# Substitutions in a minibinder against the major pilin PilA

The target was the Tfp pilus assembly protein, major pilin PilA, from Bacteroidota.

Target sequence: MKRLNILFLIILFMTACQSGDTEQLVTIGNKYSISLPSFLVKASTTLNEDASLQYLHTWKEFYVIVIDESKSEMQKALEDNNLTETYSNDIKGYSDLLLKGFEQSVSISQKSEIKDTLVNNMPARILTINGTAEGINAFYSIAFIQGKERYYQVMAWTLSSKEYEYKDRMNRIMYSFKEL

Starting minibinder: NHLKKVLEEVFLEGNFNSVKARDAVYSVLGVIEKNADKSDEEVIELLKEMLKEAEEKGDKALAKVAKKVIEKYKQ

Predicted complex (target, then binder):
Amino acid sequence: MKRLNILFLIILFMTACQSGDTEQLVTIGNKYSISLPSFLVKASTTLNEDASLQYLHTWKEFYVIVIDESKSEMQKALEDNNLTETYSNDIKGYSDLLLKGFEQSVSISQKSEIKDTLVNNMPARILTINGTAEGINAFYSIAFIQGKERYYQVMAWTLSSKEYEYKDRMNRIMYSFKEL
Amino acid sequence: NHLKKVLEEVFLEGNFNSVKARDAVYSVLGVIEKNADKSDEEVIELLKEMLKEAEEKGDKALAKVAKKVIEKYKQ
């Protein structure tokens, strides 16, 4: 019946609108793309001096950065600092070195097991951290991803009180990462 | 010693989380330590030369750290 089909169509439209948290595809040069919640906007202030992507929503307290660096930049850093015997130039060495530095800036209260996985066929190491930075209790989701000639660090964070609300969205962000 | 403190402040304020930024900080520290017998102003001139060379080579991380130390010193 045409009247029943119209009512069903209206119900579907209303349901789609209410469940339609939209995503935006952000592309950085010819290097990578990532899908972010559409409520994030490009940061007007620097969150991280090394990031090639910085998106946030201030009243939601949701922040995302991506850092990208070449494997040759990693090798040079290891050689310059006499670290070639301590860290391998691969995703494990990259993530271990950067996580050690993160621990100097954040007082970690809880760290998940590191998940060794694939993100769009790229080797990746993913974890979550609860900690305190500058007096703020935060929840971090971090993916270290190995591309062809580059490493990537995808970091999202929020207040610890918002962990449950955003954890699944942060996980989707991590798995959306794609090298171009 | 004063320039070492300036460099430490630049590093902490910048929230550097990359291996290339850590390497850049170490390079600037090396210049400061090798020239501990010189005045701060003399070392700043060496850092300006380092900045110029980094910019010519496209070494963005080194250029950024050197530039921030020079700017912080003037404050």

Every structure and effect reported here was computed rather than measured.

(1) According to the structural model, p.Gly14His decreased binding to the target. Gly14, in a binder loop, had only grazed target Asn48 and Glu49, and the mutant could not be placed reliably on PilA. The loop may have needed glycine's small size or backbone freedom. The starting design remained the baseline.

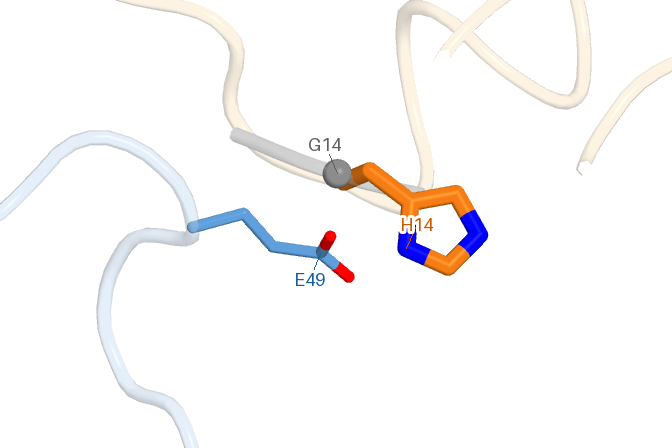
The p.Gly14His substitution beside target Glu49, with the old side chain in gray, the new one in orange and the target in blue. In every panel, a dashed line is a polar contact in that particular model; the discussion ignores those that don't recur across predictions.

(2) Predicted binding by the p.Tyr26Asn mutant far surpassed that of the baseline. In binder helix 2, Tyr26 had rested against target Asn81, whereas Asn26 hydrogen-bonded to it. Elsewhere, binder Asp59 gained a salt bridge to target Lys76, and binder Asn17 lost its backbone hydrogen bond to target Gln153. Pairing two amides may have helped in this setting, though the wider rearrangement could have mattered as much. This mutant became the baseline.

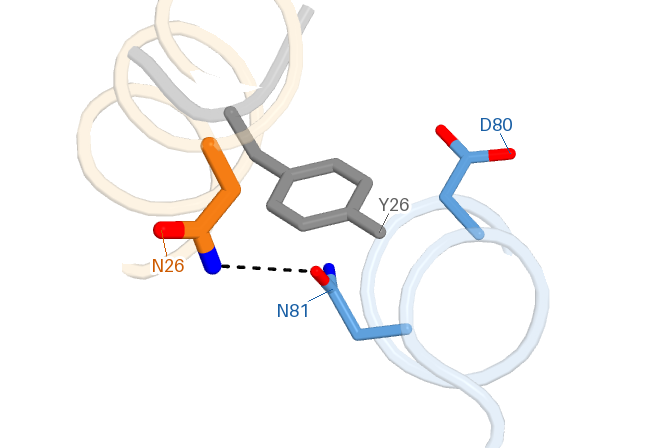
The p.Tyr26Asn substitution with target Asp80 and Asn81.

(3) As a result of p.Phe11Leu and p.Phe16Tyr, predicted affinity increased. In binder helix 1, Phe11 had made no lasting contact, but Leu11 lay against target Gln104 and formed a backbone hydrogen bond to Ser105. Binder loop residue 16 left target Glu49 and Asp50 for a light touch on Ser105, while binder Asn17 gained hydrogen bonds to target Asn48 and Gln153. The loop seemed to have settled differently, although neither substitution could be credited alone. Both were carried forward.

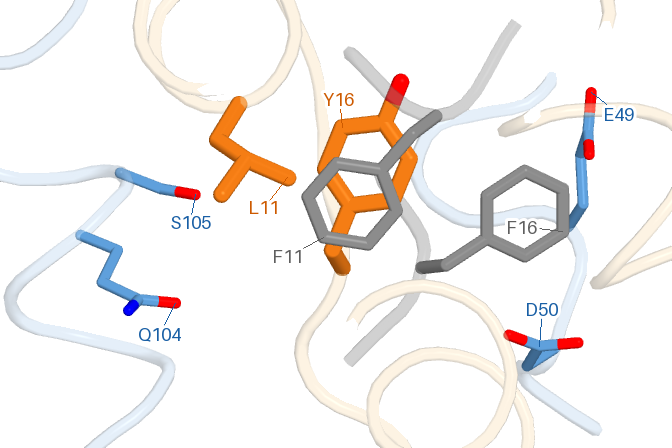
The p.Phe11Leu and p.Phe16Tyr substitutions with target Glu49, Asp50, Gln104 and Ser105.

(4) For modelled binding, the combination of p.Leu11Ile, p.Asn17Leu and p.Arg22Gln was very harmful. Binder Ile11 kept leucine's contacts, while Gln22 in helix 2 only skimmed the target. In the binder loop, Leu17 met target Ile67, Phe102 and Met155 but lacked asparagine's side-chain hydrogen bonds to target Asn48 and Gln153. Hydrophobic contact may have been a poor replacement for those bonds, though three simultaneous changes left the cause open. The baseline stood.

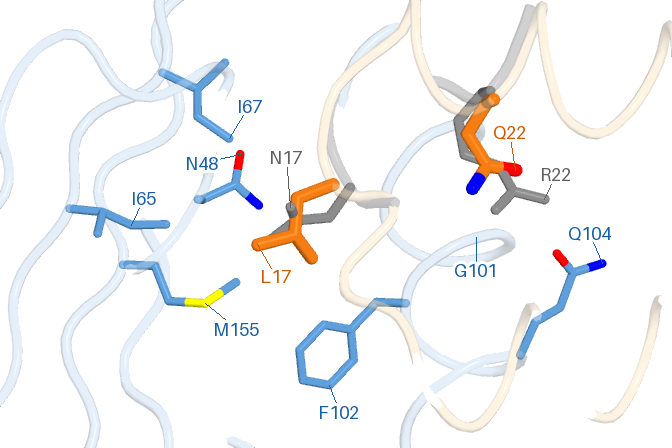
The p.Asn17Leu and p.Arg22Gln substitutions among target residues including Asn48, Ile67, Phe102, Gln104 and Met155.

(5) In the model, p.Arg22Gln alone increased binding. Like arginine, binder Gln22 sat against target Leu97 and Gly101 and hydrogen-bonded to Gln104, so the contacts did not explain the gain. The result did suggest that the previous loss had come from the other substitutions or from their combination. Gln22 joined the baseline.

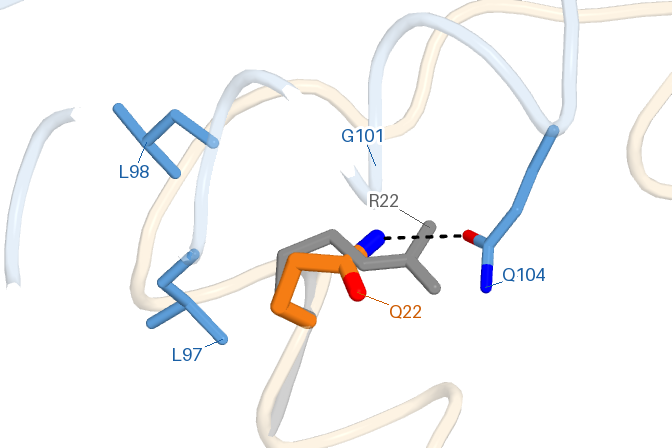
The p.Arg22Gln substitution with target Leu97, Leu98, Gly101 and Gln104.

(6) Computed binding by the mutant carrying p.His2Leu, p.Asn17Leu and p.Asp23Ser trailed far behind that of the baseline. Binder position 2, in helix 1, had no stable contact in either form. In binder helix 2, Ser23 kept a hydrogen bond to target Asn81 but gave up the salt bridge to Lys76 and the packing against Ala77 and Asp80. Binder Leu17 again lacked the side-chain bonds to target Asn48 and Gln153. Its presence in two large losses made it a suspect, without isolating it. Nothing was retained.

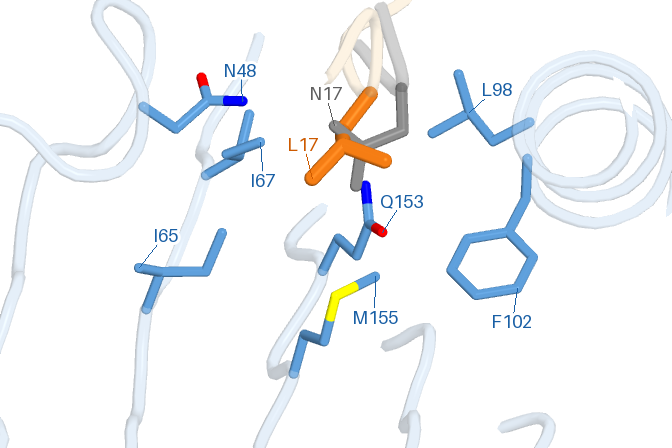
The p.Asn17Leu substitution among target residues including Asn48, Ile67, Gln153 and Met155.

(7) After the reversion p.Asn26Tyr, predicted affinity held about level. Binder Asn26 had by now been merely resting against target Asn81, and tyrosine added contact with target Leu83, while binder Asp23 lost its salt bridge to target Lys76. Asparagine's earlier advantage apparently depended on the surrounding sequence, a reminder that a substitution's value can shift as a design changes. The baseline kept Asn26.

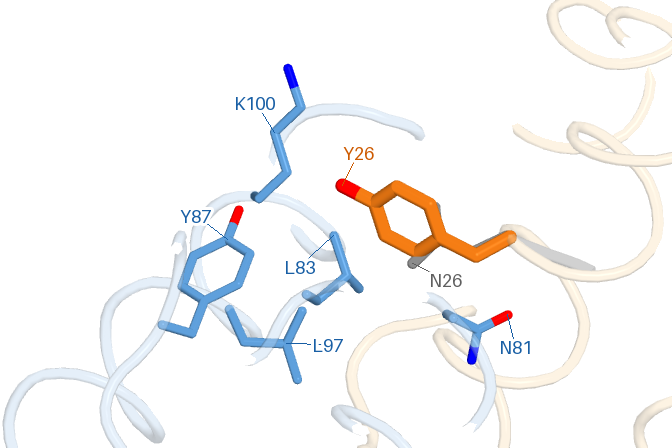
The p.Asn26Tyr substitution with target Asn81, Leu83, Tyr87, Leu97 and Lys100.

(8) For predicted binding, p.Tyr16Trp, p.Asn26Tyr and p.Ser27Lys were together beneficial. Binder Trp16 settled against target Gly101, which tyrosine had only brushed; a helical glycine leaves room for a broad ring. Binder Tyr26 touched target Asn81 and Leu83 and hydrogen-bonded to Lys100. Next to it, binder Lys27 traded serine's side-chain bond to target Asn81 for a salt bridge to Asp80. Since Tyr26 alone had been neutral, the gain probably required at least one of its companions. All three entered the baseline.

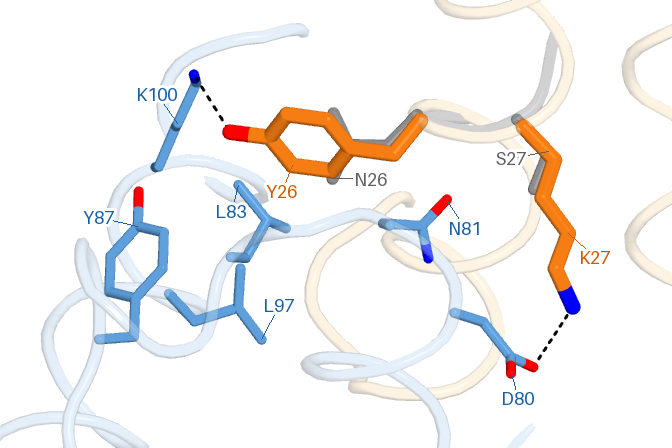
The p.Asn26Tyr and p.Ser27Lys substitutions near target residues including Asp80, Asn81, Leu83 and Lys100.

(9) The model indicated that p.Ala21Glu decreased binding. Ala21, in binder helix 2, had scarcely reached target Asp50. Glutamate gained a hydrogen bond to target Asn48 but pressed its negative charge against that aspartate, and binder Trp16 and Asn17 lost their packing against target Gly101 and Phe102, respectively. Repulsion and crowding plausibly outweighed the new bond, and Ala21 stayed.

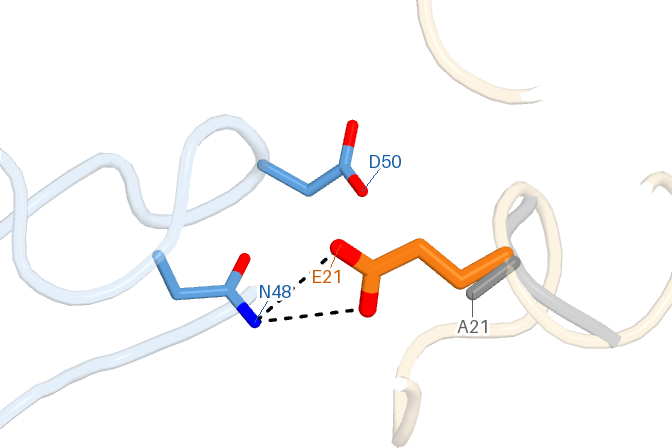
The p.Ala21Glu substitution with target Asn48 and Asp50.

(10) Expected binding by the p.Glu13His mutant resembled that of the baseline. Both side chains at this binder loop position lay against target Glu134, and histidine added a hydrogen bond to it. Such a bond may bring little when it merely replaces bonds to water. Glu13 was kept.

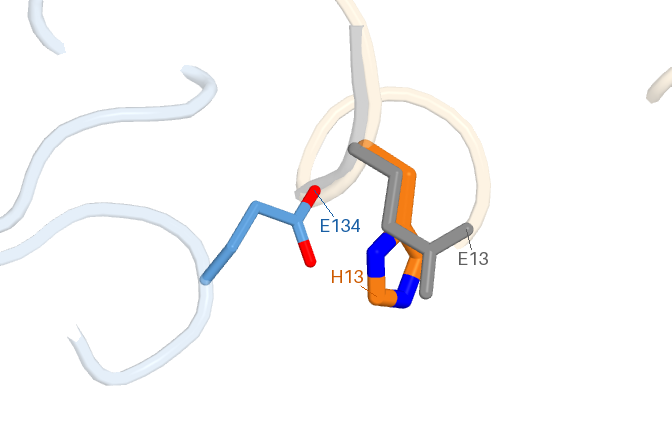
The p.Glu13His substitution with target Glu134.

(11) With p.Leu11Val and p.Trp16Tyr, computed affinity decreased. Binder Val11 still touched target Gln104 and gained a backbone hydrogen bond to Ser105, but binder Tyr16 made only glancing contact with target Gly101 and Ser105. The loss was consistent with a benefit from tryptophan's larger ring, although the shorter side chain at position 11 could also have contributed. Neither substitution was adopted.

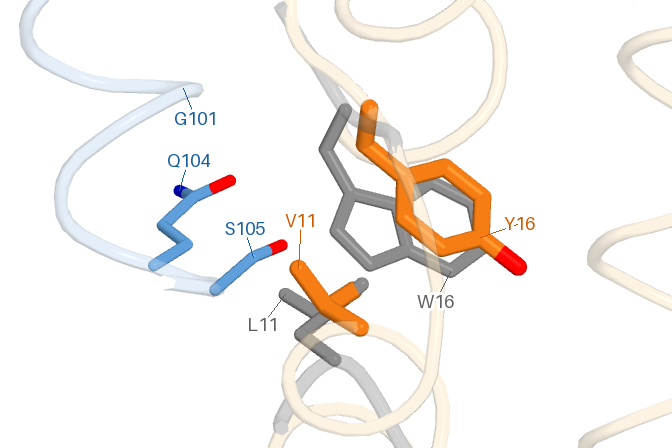
The p.Leu11Val and p.Trp16Tyr substitutions with target Gly101, Gln104 and Ser105.

(12) For modelled binding, pairing p.Asn17Thr with p.Val19Tyr was severely harmful. Binder Thr17 preserved the bonds to target Gln153 but not the one to Asn48. In binder helix 2, Val19 had nestled against target Glu69, Met74 and Tyr94; tyrosine lost the last of these and reached target Glu73 and Ala77 instead. The ring may have been too bulky for valine's site, but its effect could not be separated from that of Thr17. The baseline was unchanged.

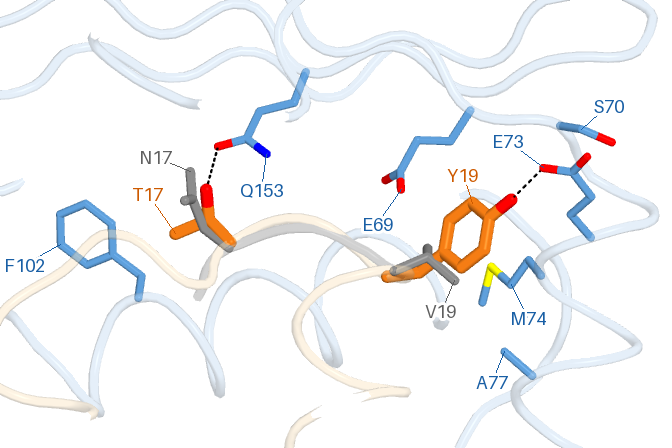
The p.Asn17Thr and p.Val19Tyr substitutions among target residues including Glu69, Glu73, Met74, Phe102 and Gln153.

(13) According to the prediction, p.Asn15Ser left binding essentially unaffected. Asn15, in the binder loop, had hydrogen-bonded to the backbone of target Leu47 and leaned on Asn48, whereas serine hardly reached either. Those contacts therefore appeared dispensable, though Asn15 remained in the baseline.

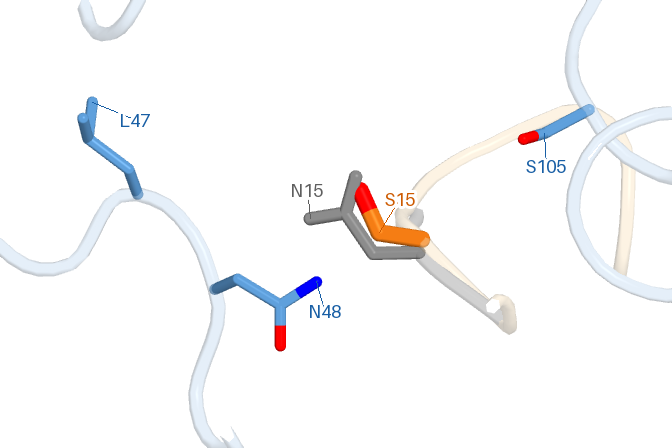
The p.Asn15Ser substitution with target Leu47, Asn48 and Ser105.

(14) Predicted binding by the p.Lys27Thr mutant was close to that of the baseline. Binder Thr27 kept the backbone hydrogen bond to target Asn81 but lost both the packing and the salt bridge with Asp80. That charge pair thus seemed to contribute little, which cast doubt on it as the source of the gain in mutant 8. Lys27 stayed.

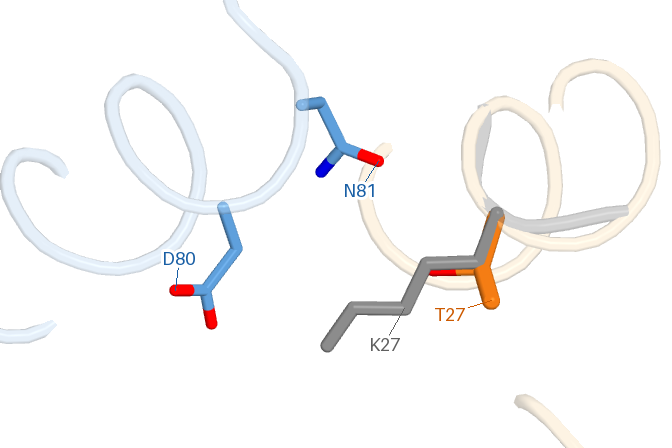
The p.Lys27Thr substitution with target Asp80 and Asn81.

(15) Following p.Glu13Lys and p.Lys64Thr, expected affinity held. Binder residue 13 stayed against target Glu134 despite its reversed charge, while Thr64, in binder helix 4, lost lysine's salt bridge to target Glu49. Either both charges mattered little or their effects cancelled. Neither substitution was carried forward.

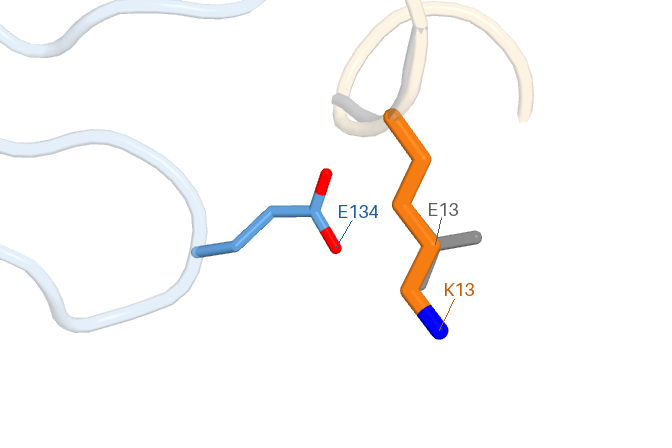
The p.Glu13Lys substitution with target Glu134.

(16) For computed binding, the set of p.Leu11His, p.Leu12Thr and p.Tyr26Ile was harmful. In binder helix 1, His11 added hydrogen bonds to target Gly101 and Ser105, and residue 12 remained at the fringe of the interface. Binder Ile26 still met target Asn81 and Leu83 but could not hydrogen-bond to Lys100. Binder Trp16 also lost its packing against target Gly101, perhaps displaced by the histidine now lying there. No single cause could be assigned, and the baseline stood.

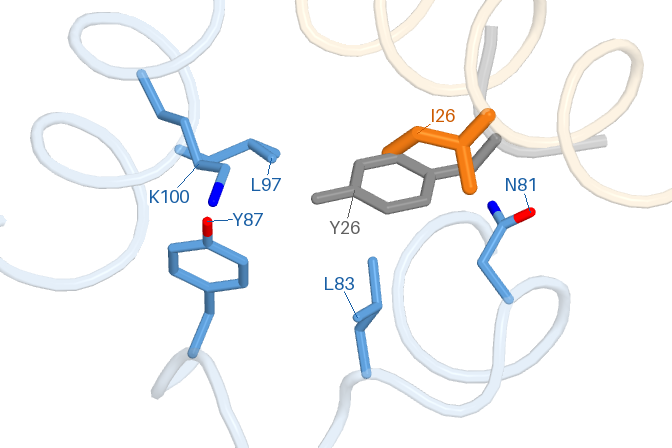
The p.Tyr26Ile substitution with target Asn81, Leu83, Tyr87, Leu97 and Lys100.

(17) In the structural model, p.Asn17Val, p.Lys20Leu and p.Asp23Tyr together greatly decreased binding. Binder Asn17 had bonded to target Asn48 and Gln153, the backbone of binder Lys20 to target Glu69, and binder Asp23 to target Asn81. The mutant had no dependable bound arrangement, so its contacts could not be read. Making three polar positions more hydrophobic may have undone this network across the loop and helix 2. All three substitutions were discarded.

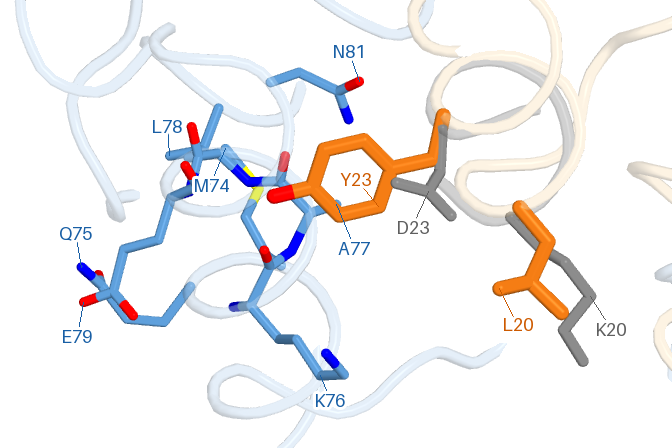
The p.Lys20Leu and p.Asp23Tyr substitutions laid onto the baseline's pose, near target residues including Met74, Lys76, Ala77 and Asn81.

(18) Modelled binding by the mutant with p.Gln22Asn and p.Tyr26Arg fell far short of the baseline's. Binder Asn22, one methylene shorter than glutamine, still touched target Leu97 but lost Gly101 and the hydrogen bond to Gln104. Binder Arg26 retained contact with target Asn81 and Leu83 but lost the bond to Lys100. Insufficient reach at 22, a positive charge near that lysine, or both could have been responsible. Neither substitution was kept.

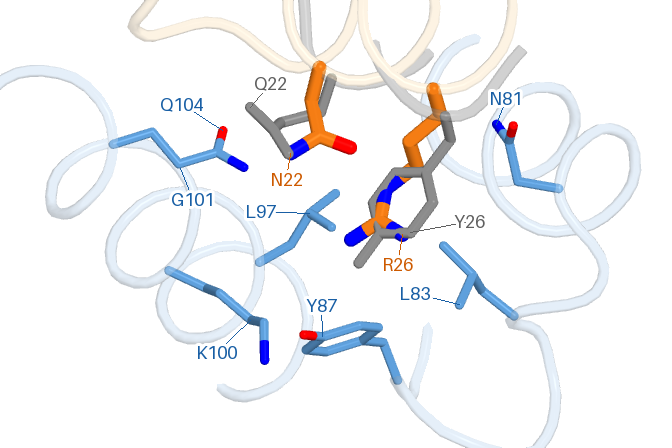
The p.Gln22Asn and p.Tyr26Arg substitutions among target residues including Asn81, Leu83, Leu97, Lys100 and Gln104.

The best design overall was mutant 8, which had a confidently modelled interface and was predicted to bind far better than the start. It carried p.Phe11Leu, p.Phe16Trp, p.Arg22Gln and p.Ser27Lys, with position 26 back at tyrosine.

Final minibinder: NHLKKVLEEVLLEGNWNSVKAQDAVYKVLGVIEKNADKSDEEVIELLKEMLKEAEEKGDKALAKVAKKVIEKYKQ

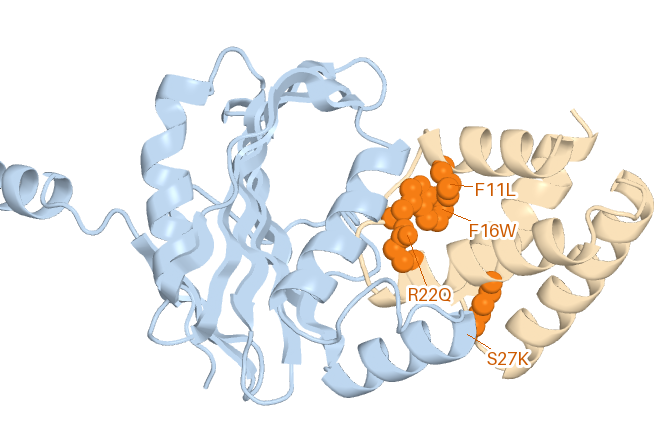
The whole final complex, with the target in pale blue, the binder in pale orange and the side chains that differ from the start as orange spheres.

The predictions favored an interface carried by the binder's loop and helix 2. At its center, binder Asn17 offered an amide to target Asn48 and Gln153, and binder Ser18, never varied, bonded to target Asp50. The compact, hydrophobic binder Val19 met target Met74 and Tyr94, while the backbone at 19 and 20 held target Glu69. Along the target helix spanning Leu97 to Ser105, the preferred binder residues were leucine at 11, a broad tryptophan ring at 16 and a neutral glutamine at 22, long enough to reach target Gln104. Of these preferences, only Gln22 was tested alone. Binder position 26 accepted tyrosine or asparagine depending on context, and positions 13, 15, 27 and 64 tolerated the changes tried.

The predictions disfavored replacing binder Gly14 with histidine and placing an acid at binder position 21, beside target Asp50. Less certainly, because the evidence came from combined substitutions, they argued against losing the amide at 17, adding bulk at 19, shortening the glutamine at 22, and putting isoleucine or arginine at 26.